The nanobody covered a surface of its target, a bacterial EVE domain-containing protein, that was formed mainly by loops, with smaller contributions from strand and helix. Charged side chains lay there alongside aromatic and aliphatic residues and exposed backbone.

Target sequence: MNYWLLKTEPSDYSFDDLVRDKKTVWDGVANNAALICIRNARKGDKAIIYHTGEERQMVGIAEIISDPYPDPKESNPKLAVFDVKPLKKLNKPVTLTQVKALKKYSNFPLVKEGRKSVVEVPEEYWNEFLEMSGTK

Starting nanobody sequence: EVQLVESGGGLVQPGGSLTLSCAASGSTSNINKMAWYRQAPGKKRELVAGIRRDLKANYADSVKGRFTISRDNAKNSVYLQMNSLRAEDTAVYYCAVFSGIVPELYHWGQGTLVTVSS

Folding the sequences together gives this model.
């Protein structure tokens, strides 16, 4: 099982929108490094939804519920997508400021690679983020 | 694929008004956001206004109070009402749609020229 972080601008699509919809296709990603991450994801993987913009915080947990597949709306087969469903809102958000305050995360792409909207999360970091959020 | 057809550009005097229209066709089932951008000569393309499927709109500061974006979800069409036009509004205006929830993949129209001149 792998763990991911999925960035979204909440004014475009928020975790609450995902809860309302019950599931969605995570689509529209064009950054090559993020697309590599999508193609490496598998059904059953877990994800943290991260709100960009002024919030800059992890807000909820989702499950990846399909293997990756080419976006059927697009002619470019490299534009990969997967399906997600919400699992749980975090008890407390985990902010970018909190992550940046600890040197251990200095090379984590959330801190260093602002354009990479899909990021692999090491299991150690996943567990620590859940602890910070007070979420089991 | 999504295809976009823009209309409504032209020459107008300062203080005048124009309405731009854009219709999307083809694979339109997951258009989440529609927007107008503009590009003046020698400048970067900039957002003018955007509108979500739930009709929540956002505007560049330079056009607030003068421009109004609206959309007709049944026709997959977006409109830009431009009032109190100024010379600095002169640009090619582009319709854009975001076909996904992550707005990194734009589909663009050909653009329509708006010239504001005495």
């Amino acid at each position: 099982m792998n763990y991911w972080l999925l960035k979204t601008e909440p004014s475009d699509y928020s975790f609450d929108d995902l809860v309302r919809d019950k599931k969605t296709v995570w689509d529209g990603v064009a950054n090559n490094a993020a697309l590599i991450c999508i193609r490496n994801a598998r059904k059953g993987d877990k994800a943290i939804i991260y709100h960009t913009g002024e919030e800059r915080q992890m807000v909820g947990i989702a499950e990846i519920i399909s293997d990756p597949y080419p976006d059927p709306k697009e002619s470019n087969p490299k534009l990969a997508v997967f399906d997600v469903k919400p699992l749980k809102k975090l008890n407390k958000p985990v902010t970018l400021t909190q992550v940046k305050a600890l040197k251990k995360y200095s090379n984590f792409p959330l801190v260093k690679e602002g354009r990479k909207s899909v990021v692999e999360v090491p299991e150690e970091y996943w567990n620590e983020f859940l602890e910070m959020s007070g979420t089991k | 694929e999504v295809q976009l057809v823009e209309s409504g550009g032209g020459l107008v005097q300062p203080g005048g008004s124009l309405t731009l229209s854009c219709a999307a066709s083809g694979s339109t089932s997951n258009i989440n956001k529609m927007a107008w951008y503009r590009q003046a000569p020698g400048k970067k393309r900039e957002l003018v206004a955007g509108i979500r499927r739930d009709l929540k709109a956002n505007y560049a500061d330079s056009v607030k109070g003068r421009f109004t974006i609206s959309r007709d979800n049944a026709k997959n069409s977006v409109y830009l009402q431009m009032n109190s036009l100024r010379a600095e509004d002169t640009a090619v205006y582009y319709c854009a749609v975001f076909s996904g929830i992550v707005p990194e993949l734009y589909h663009w129209g050909q653009g329509t020229l708006v010239t504001v001149s005495s």

All structures and outcomes described here were computed, so each verdict reflects a modelled interface and no laboratory measurement. Each variant was compared with the parent sequence, meaning the best design at that point. Residues are numbered sequentially along each chain, without an antibody numbering scheme.

## R52K

In the binder's CDR2, R52 formed a salt bridge with target D17 and lay near the like-charged target R20. Its mutation to lysine was predicted to be tolerated, with no gain, and was not adopted. K52 paired with target E9 instead, suggesting that one salt bridge had replaced another of similar value.

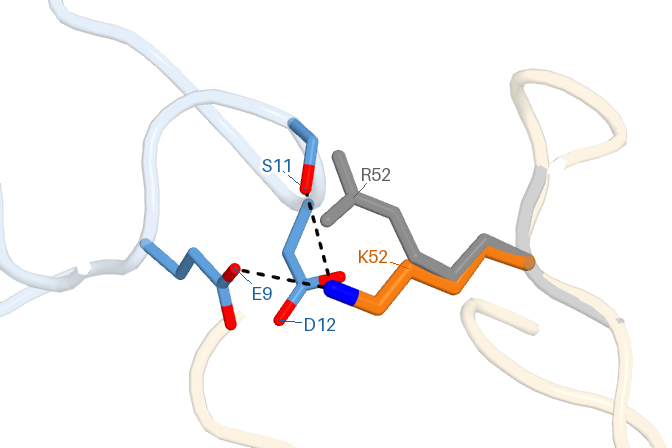
R52K near target E9, S11 and D12, with the old binder laid onto the new pose, the old side chain in gray, the new in orange and target residues in blue. Throughout, dashed lines are the polar contacts of just the one model drawn; the text counts only contacts that most of the models share.

## N30H and E104H

Two binder residues became histidine: N30 in CDR1, which rested against target K73, and E104 in CDR3. The glutamate lay against target V29 and A30, bonded backbone to backbone with G28, and hydrogen-bonded to S117 and the backbone of A30 and N31. The pair was predicted to be severely damaging. No reliable pose emerged; loss of the glutamate's network was a plausible cause, although the mutations were not separated.

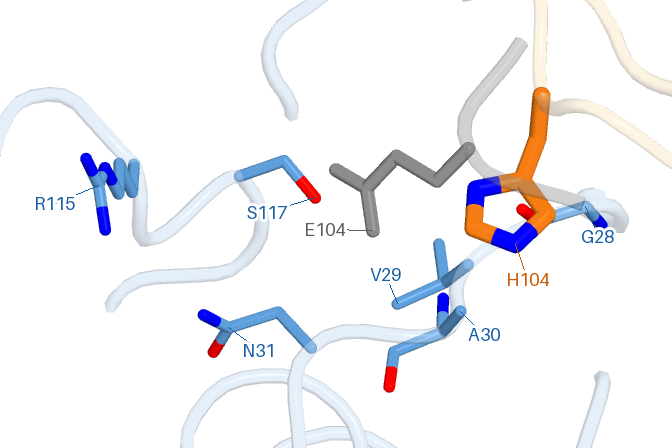
E104H, laid onto the earlier pose, near target G28 to N31 and S117.

## K33F

Phenylalanine replaced binder K33, a CDR1 residue that formed a salt bridge with target D12. The change was predicted to be damaging. The variant could not be placed with confidence, but an aromatic ring cannot supply a countercharge to aspartate, which probably contributed.

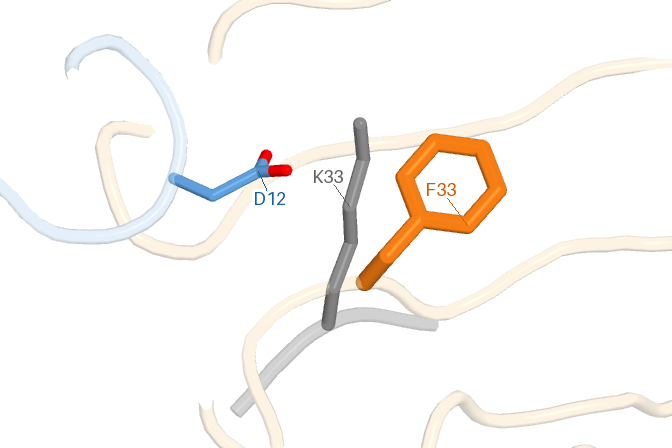
K33F beside target D12.

## R52Q

Binder R52, the partner of target D17, was next changed to neutral glutamine. This was predicted to be tolerated, and the parent sequence stayed unchanged. Q52 only grazed target S11 and D12. The arginine's attraction to D17 may have been offset by repulsion from R20, leaving little to lose in this background.

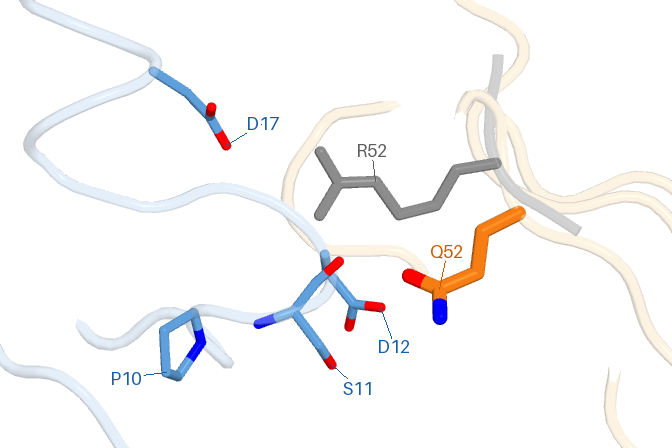
R52Q with target P10, S11, D12 and D17.

## V102P

Binder V102 in CDR3 nestled against target W26, G28 and V29 and shared a backbone hydrogen bond with D27. Proline here was predicted to be highly damaging, and gave no dependable pose. Because proline lacks an amide hydrogen and constrains the chain, it probably disrupted the backbone pairing.

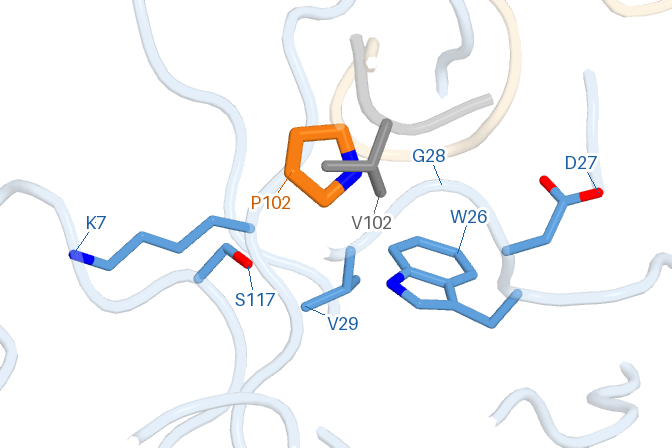
V102P beside target W26, D27, G28 and V29.

## E104L

Leucine was substituted for binder E104, which hydrogen-bonded to target S117 and the backbone of A30 and N31. This single mutation was predicted to be severely damaging. Although the complex could not be modelled confidently, the likely explanation was that a hydrocarbon side chain cannot accept the hydrogen bonds that this site offered to a carboxylate.

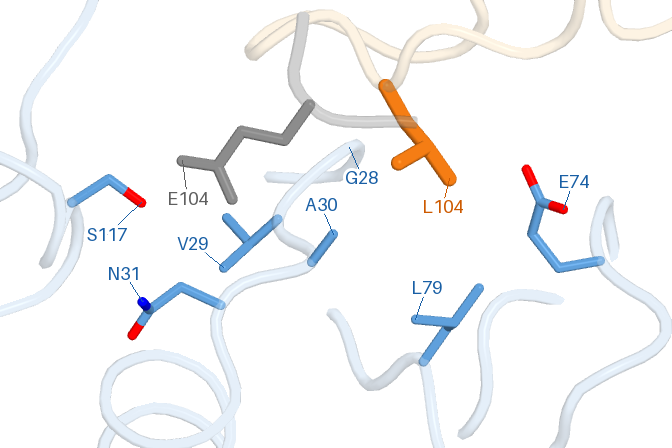
E104L among target V29, A30, N31 and S117.

## R52K and I101Y

R52K, at the binder position facing target D17, was combined with I101Y in CDR3. I101 had lain against target Y13 and W26 while its backbone bonded to D27. Together the mutations were predicted to be strongly damaging, and no trustworthy pose was found. Since R52K alone had been tolerated, suspicion fell on the tyrosine, which may have been too bulky beside the target's aromatic rings.

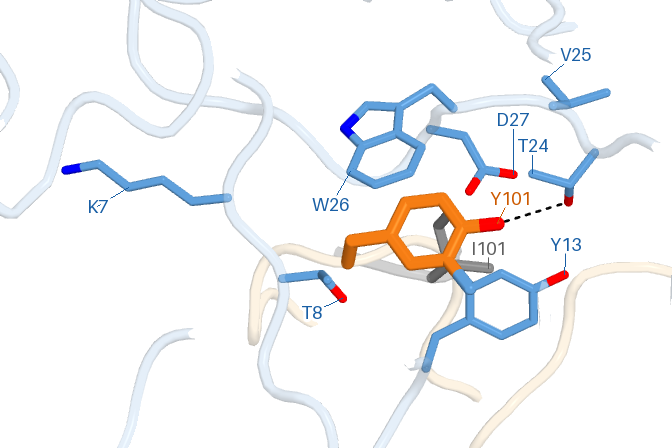
I101Y near target Y13, W26 and D27.

## K56R and S99L

Binder K56 in CDR2, which had no consistent target contact, became arginine. At the same time, leucine replaced S99 in CDR3, which hydrogen-bonded to target E74 and, through its backbone, to K73. The combination was predicted to be advantageous and became the parent sequence.

R56 formed a salt bridge with target D17, albeit near R20, whereas L99 only brushed target G28 and E74. The added ion pair offered a plausible explanation, but neither mutation was tested alone.

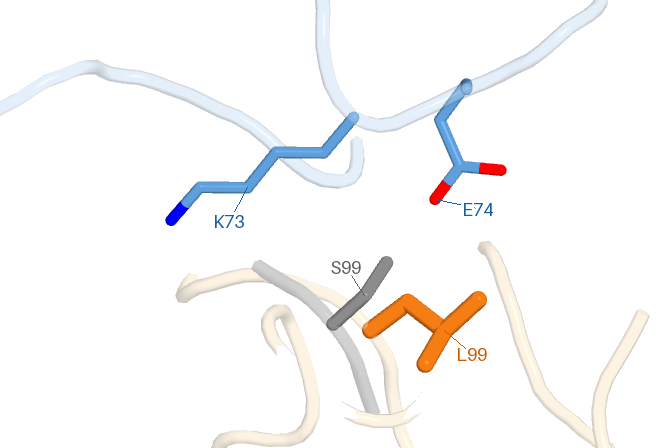
S99L beside target K73 and E74.

## L105Q

Binder L105 in CDR3 contacted target G28, A30 and L79 and shared a backbone hydrogen bond with G28. Changing it to glutamine was predicted to be damaging. Q105 retained only the contact with A30, suggesting that a polar amide was a poor match for this nonpolar patch.

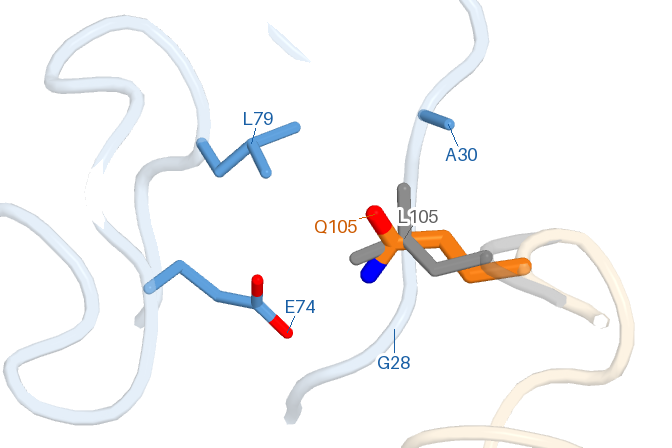
L105Q with target G28, A30, E74 and L79.

## N30D

Aspartate introduced a negative charge at binder N30, which leaned on target K73. The variant was predicted to be damaging. D30 kept that contact and gained a salt bridge with K73, but also sat close to target D27. Repulsion from this acidic neighbour may have outweighed the new attraction.

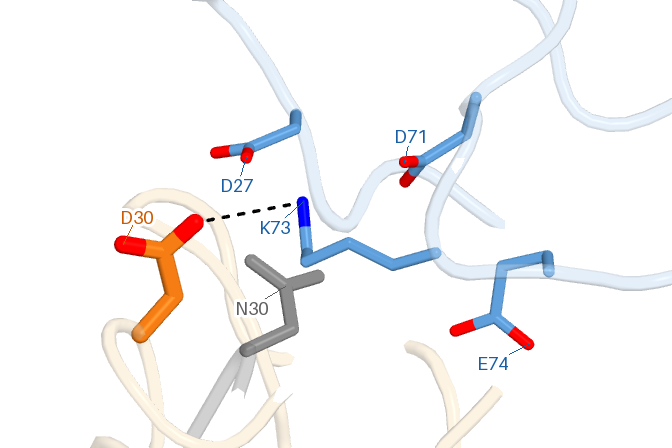
N30D among target D27, D71, K73 and E74.

## N32H

In CDR1, binder N32 made only glancing contact with target D12. Histidine was predicted to be tolerated there and was not carried forward. H32 hydrogen-bonded to the backbone of D12, while binder N30 lost its contact with target K73, so gain and loss may have cancelled.

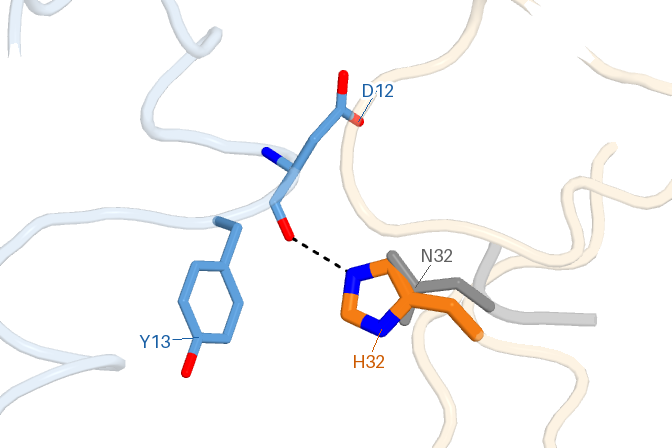
N32H beside target D12 and Y13.

## L99R

Binder L99, in marginal contact with target G28 and E74, was mutated to arginine. Predicted to be advantageous, this variant became the parent sequence, retaining R56. R99 formed a salt bridge with target E74, and binder N58 settled against target S11, although binder L105 lost its backbone bond to G28. A long cationic side chain probably suited the acidic E74 better than leucine had.

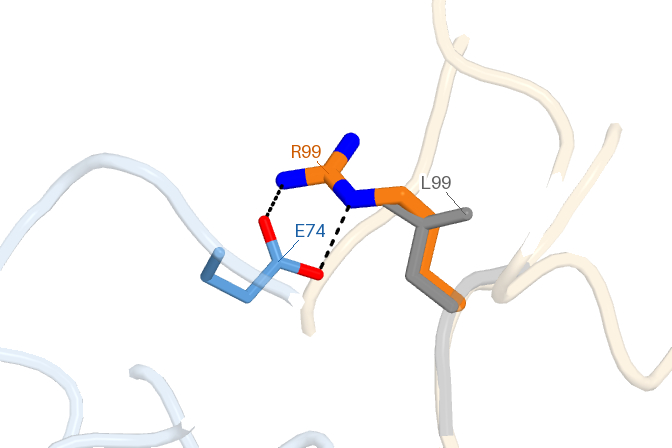
L99R facing target E74.

## R99T

Threonine then replaced binder R99, the new ionic partner of target E74. This was predicted to be damaging. T99 still hydrogen-bonded to E74, but a neutral contact was probably a weaker substitute. Other contacts also shifted: binder E1 gained a bond to target S75 while approaching the like-charged E74, and binder R52 lost its contacts with target D12 and D17.

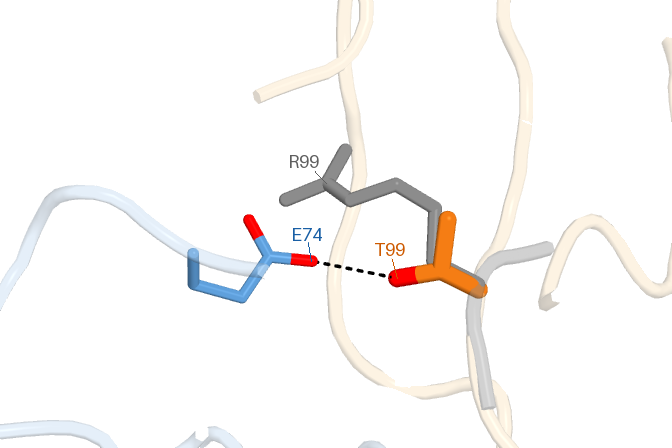
R99T facing target E74.

## D54L

Binder D54 in CDR2 formed a salt bridge with target R20. Its mutation to leucine was predicted to be severely damaging. L54 scarcely reached target S11, and although binder S27 and S29 gained contacts with target K73, binder N30 lost its hold on K73 and E74. The aspartate may have been valuable as a countercharge where the binder's arginines approached target R20.

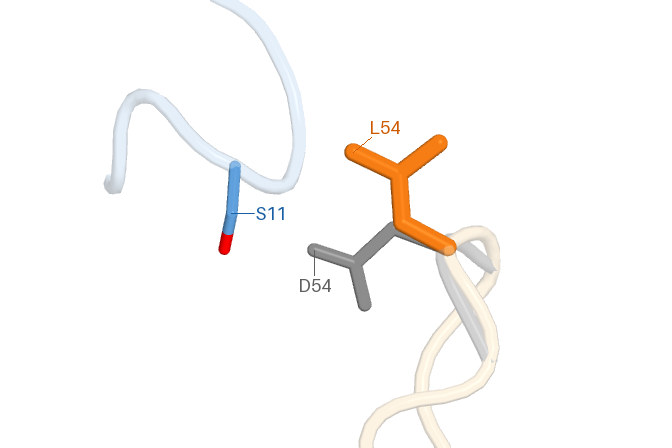
D54L near target S11, with the old binder laid onto the new pose.

## K33N and G100L

Asparagine replaced binder K33, which lay against target D12 in a salt bridge, and leucine replaced G100 in CDR3, which lightly touched target D27 and G28. The double mutation was predicted to be highly damaging, leaving no credible pose. Loss of the ion pair, crowding where glycine had needed little room, or both could have been responsible.

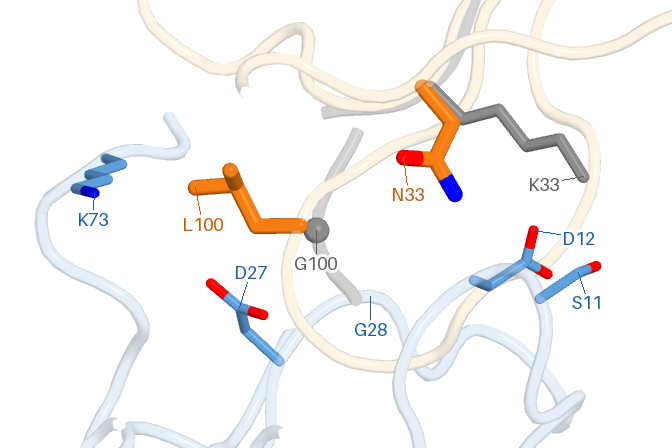
G100L and K33N, laid onto the earlier pose, near target S11, D12, D27, G28 and K73.

## N32H in the R99 background

Binder N32, still only skimming target D12, was again changed to histidine, now in a parent sequence containing R99. This time the mutation was predicted to be advantageous and was retained. H32 made the same hydrogen bond to the backbone of D12, but binder N30 kept its contact with target K73. That difference may explain why an identical mutation fared differently in the two backgrounds.

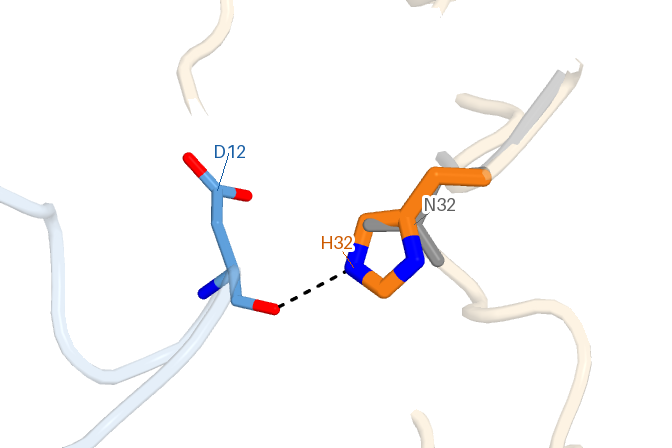
N32H beside target D12.

## N30D and R99L

Binder N30, resting on target K73, became aspartate, while binder R99, paired with target E74, reverted to leucine. The combination was predicted to be damaging. Both new residues lay against K73 and hydrogen-bonded to it through their backbones. These gains apparently failed to offset the loss of the E74 salt bridge and of contacts from binder K33, R52 and N58 to target S11 and D12.

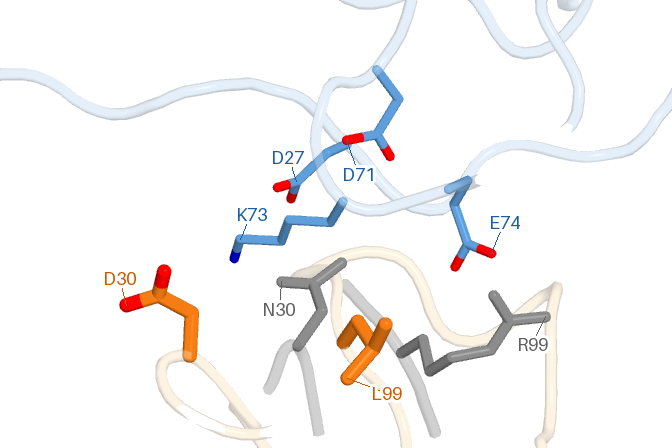
R99L and N30D with target D27, D71, K73 and E74.

## N30D in the H32 and R99 background

Aspartate was also introduced alone at binder N30, which still contacted target K73. It was predicted to be severely damaging. D30 again formed a salt bridge with K73 while lying near target D27, consistent with the repulsion inferred earlier. Binder K33 also lost its hydrogen bond to target S11, and binder L105 its contact with target A30. The penalty had been milder alongside R99L, where D30 was not close to D27, so the value of R99 appeared to depend on context.

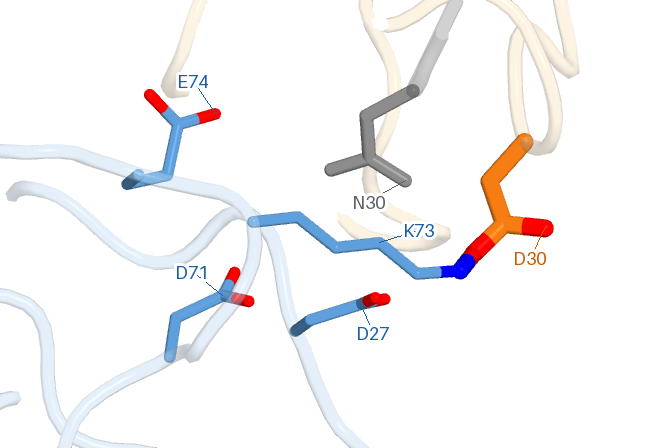
N30D near target D27, D71, K73 and E74.

## The final design and the target's preferences

The best design carried N32H, K56R and S99R, the last reached by way of leucine. Together these mutations were predicted to be strongly advantageous over the starting nanobody, and the interface was modelled with confidence.

Final nanobody sequence: EVQLVESGGGLVQPGGSLTLSCAASGSTSNIHKMAWYRQAPGKKRELVAGIRRDLRANYADSVKGRFTISRDNAKNSVYLQMNSLRAEDTAVYYCAVFRGIVPELYHWGQGTLVTVSS

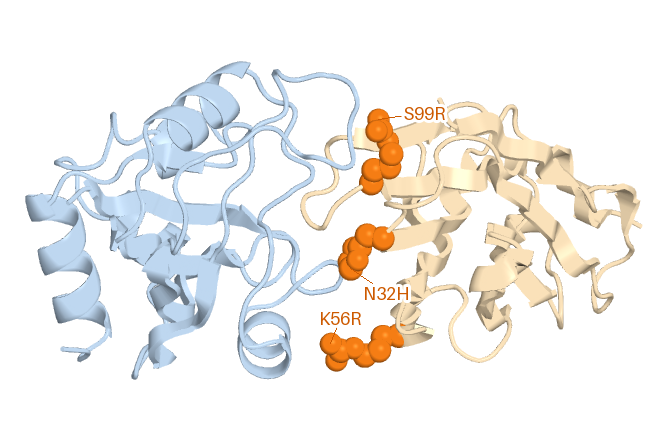
The final complex, with the target in pale blue, the binder in pale orange and side chains that differ from the start as orange spheres.

The predictions favored a binder whose CDR3 paired its backbone with target D27 and G28 and presented aliphatic side chains: I101 against target Y13 and W26, V102 against W26, G28 and V29, and L105 against G28, A30 and L79. Binder position 104 was best served by glutamate, which hydrogen-bonded to target A30, N31 and S117.

Around this core, the models favored complementary charges, with binder K33 opposite target D12, R99 opposite E74, and D54 opposite R20. Binder R56 paired with target D17, though its benefit was never isolated. Histidine at binder position 32 helped in a suitable background, neutral asparagine was preferred to aspartate at 30, and position 52 accepted lysine or glutamine in the starting design.

The predictions argued against proline at binder position 102, glutamine at 105, hydrophobic replacements for the charged residues at 33, 54 and 104 and, less certainly, a large aromatic at 101. They also disfavored an acid at position 30, where a salt bridge to target K73 came with a like charge close by.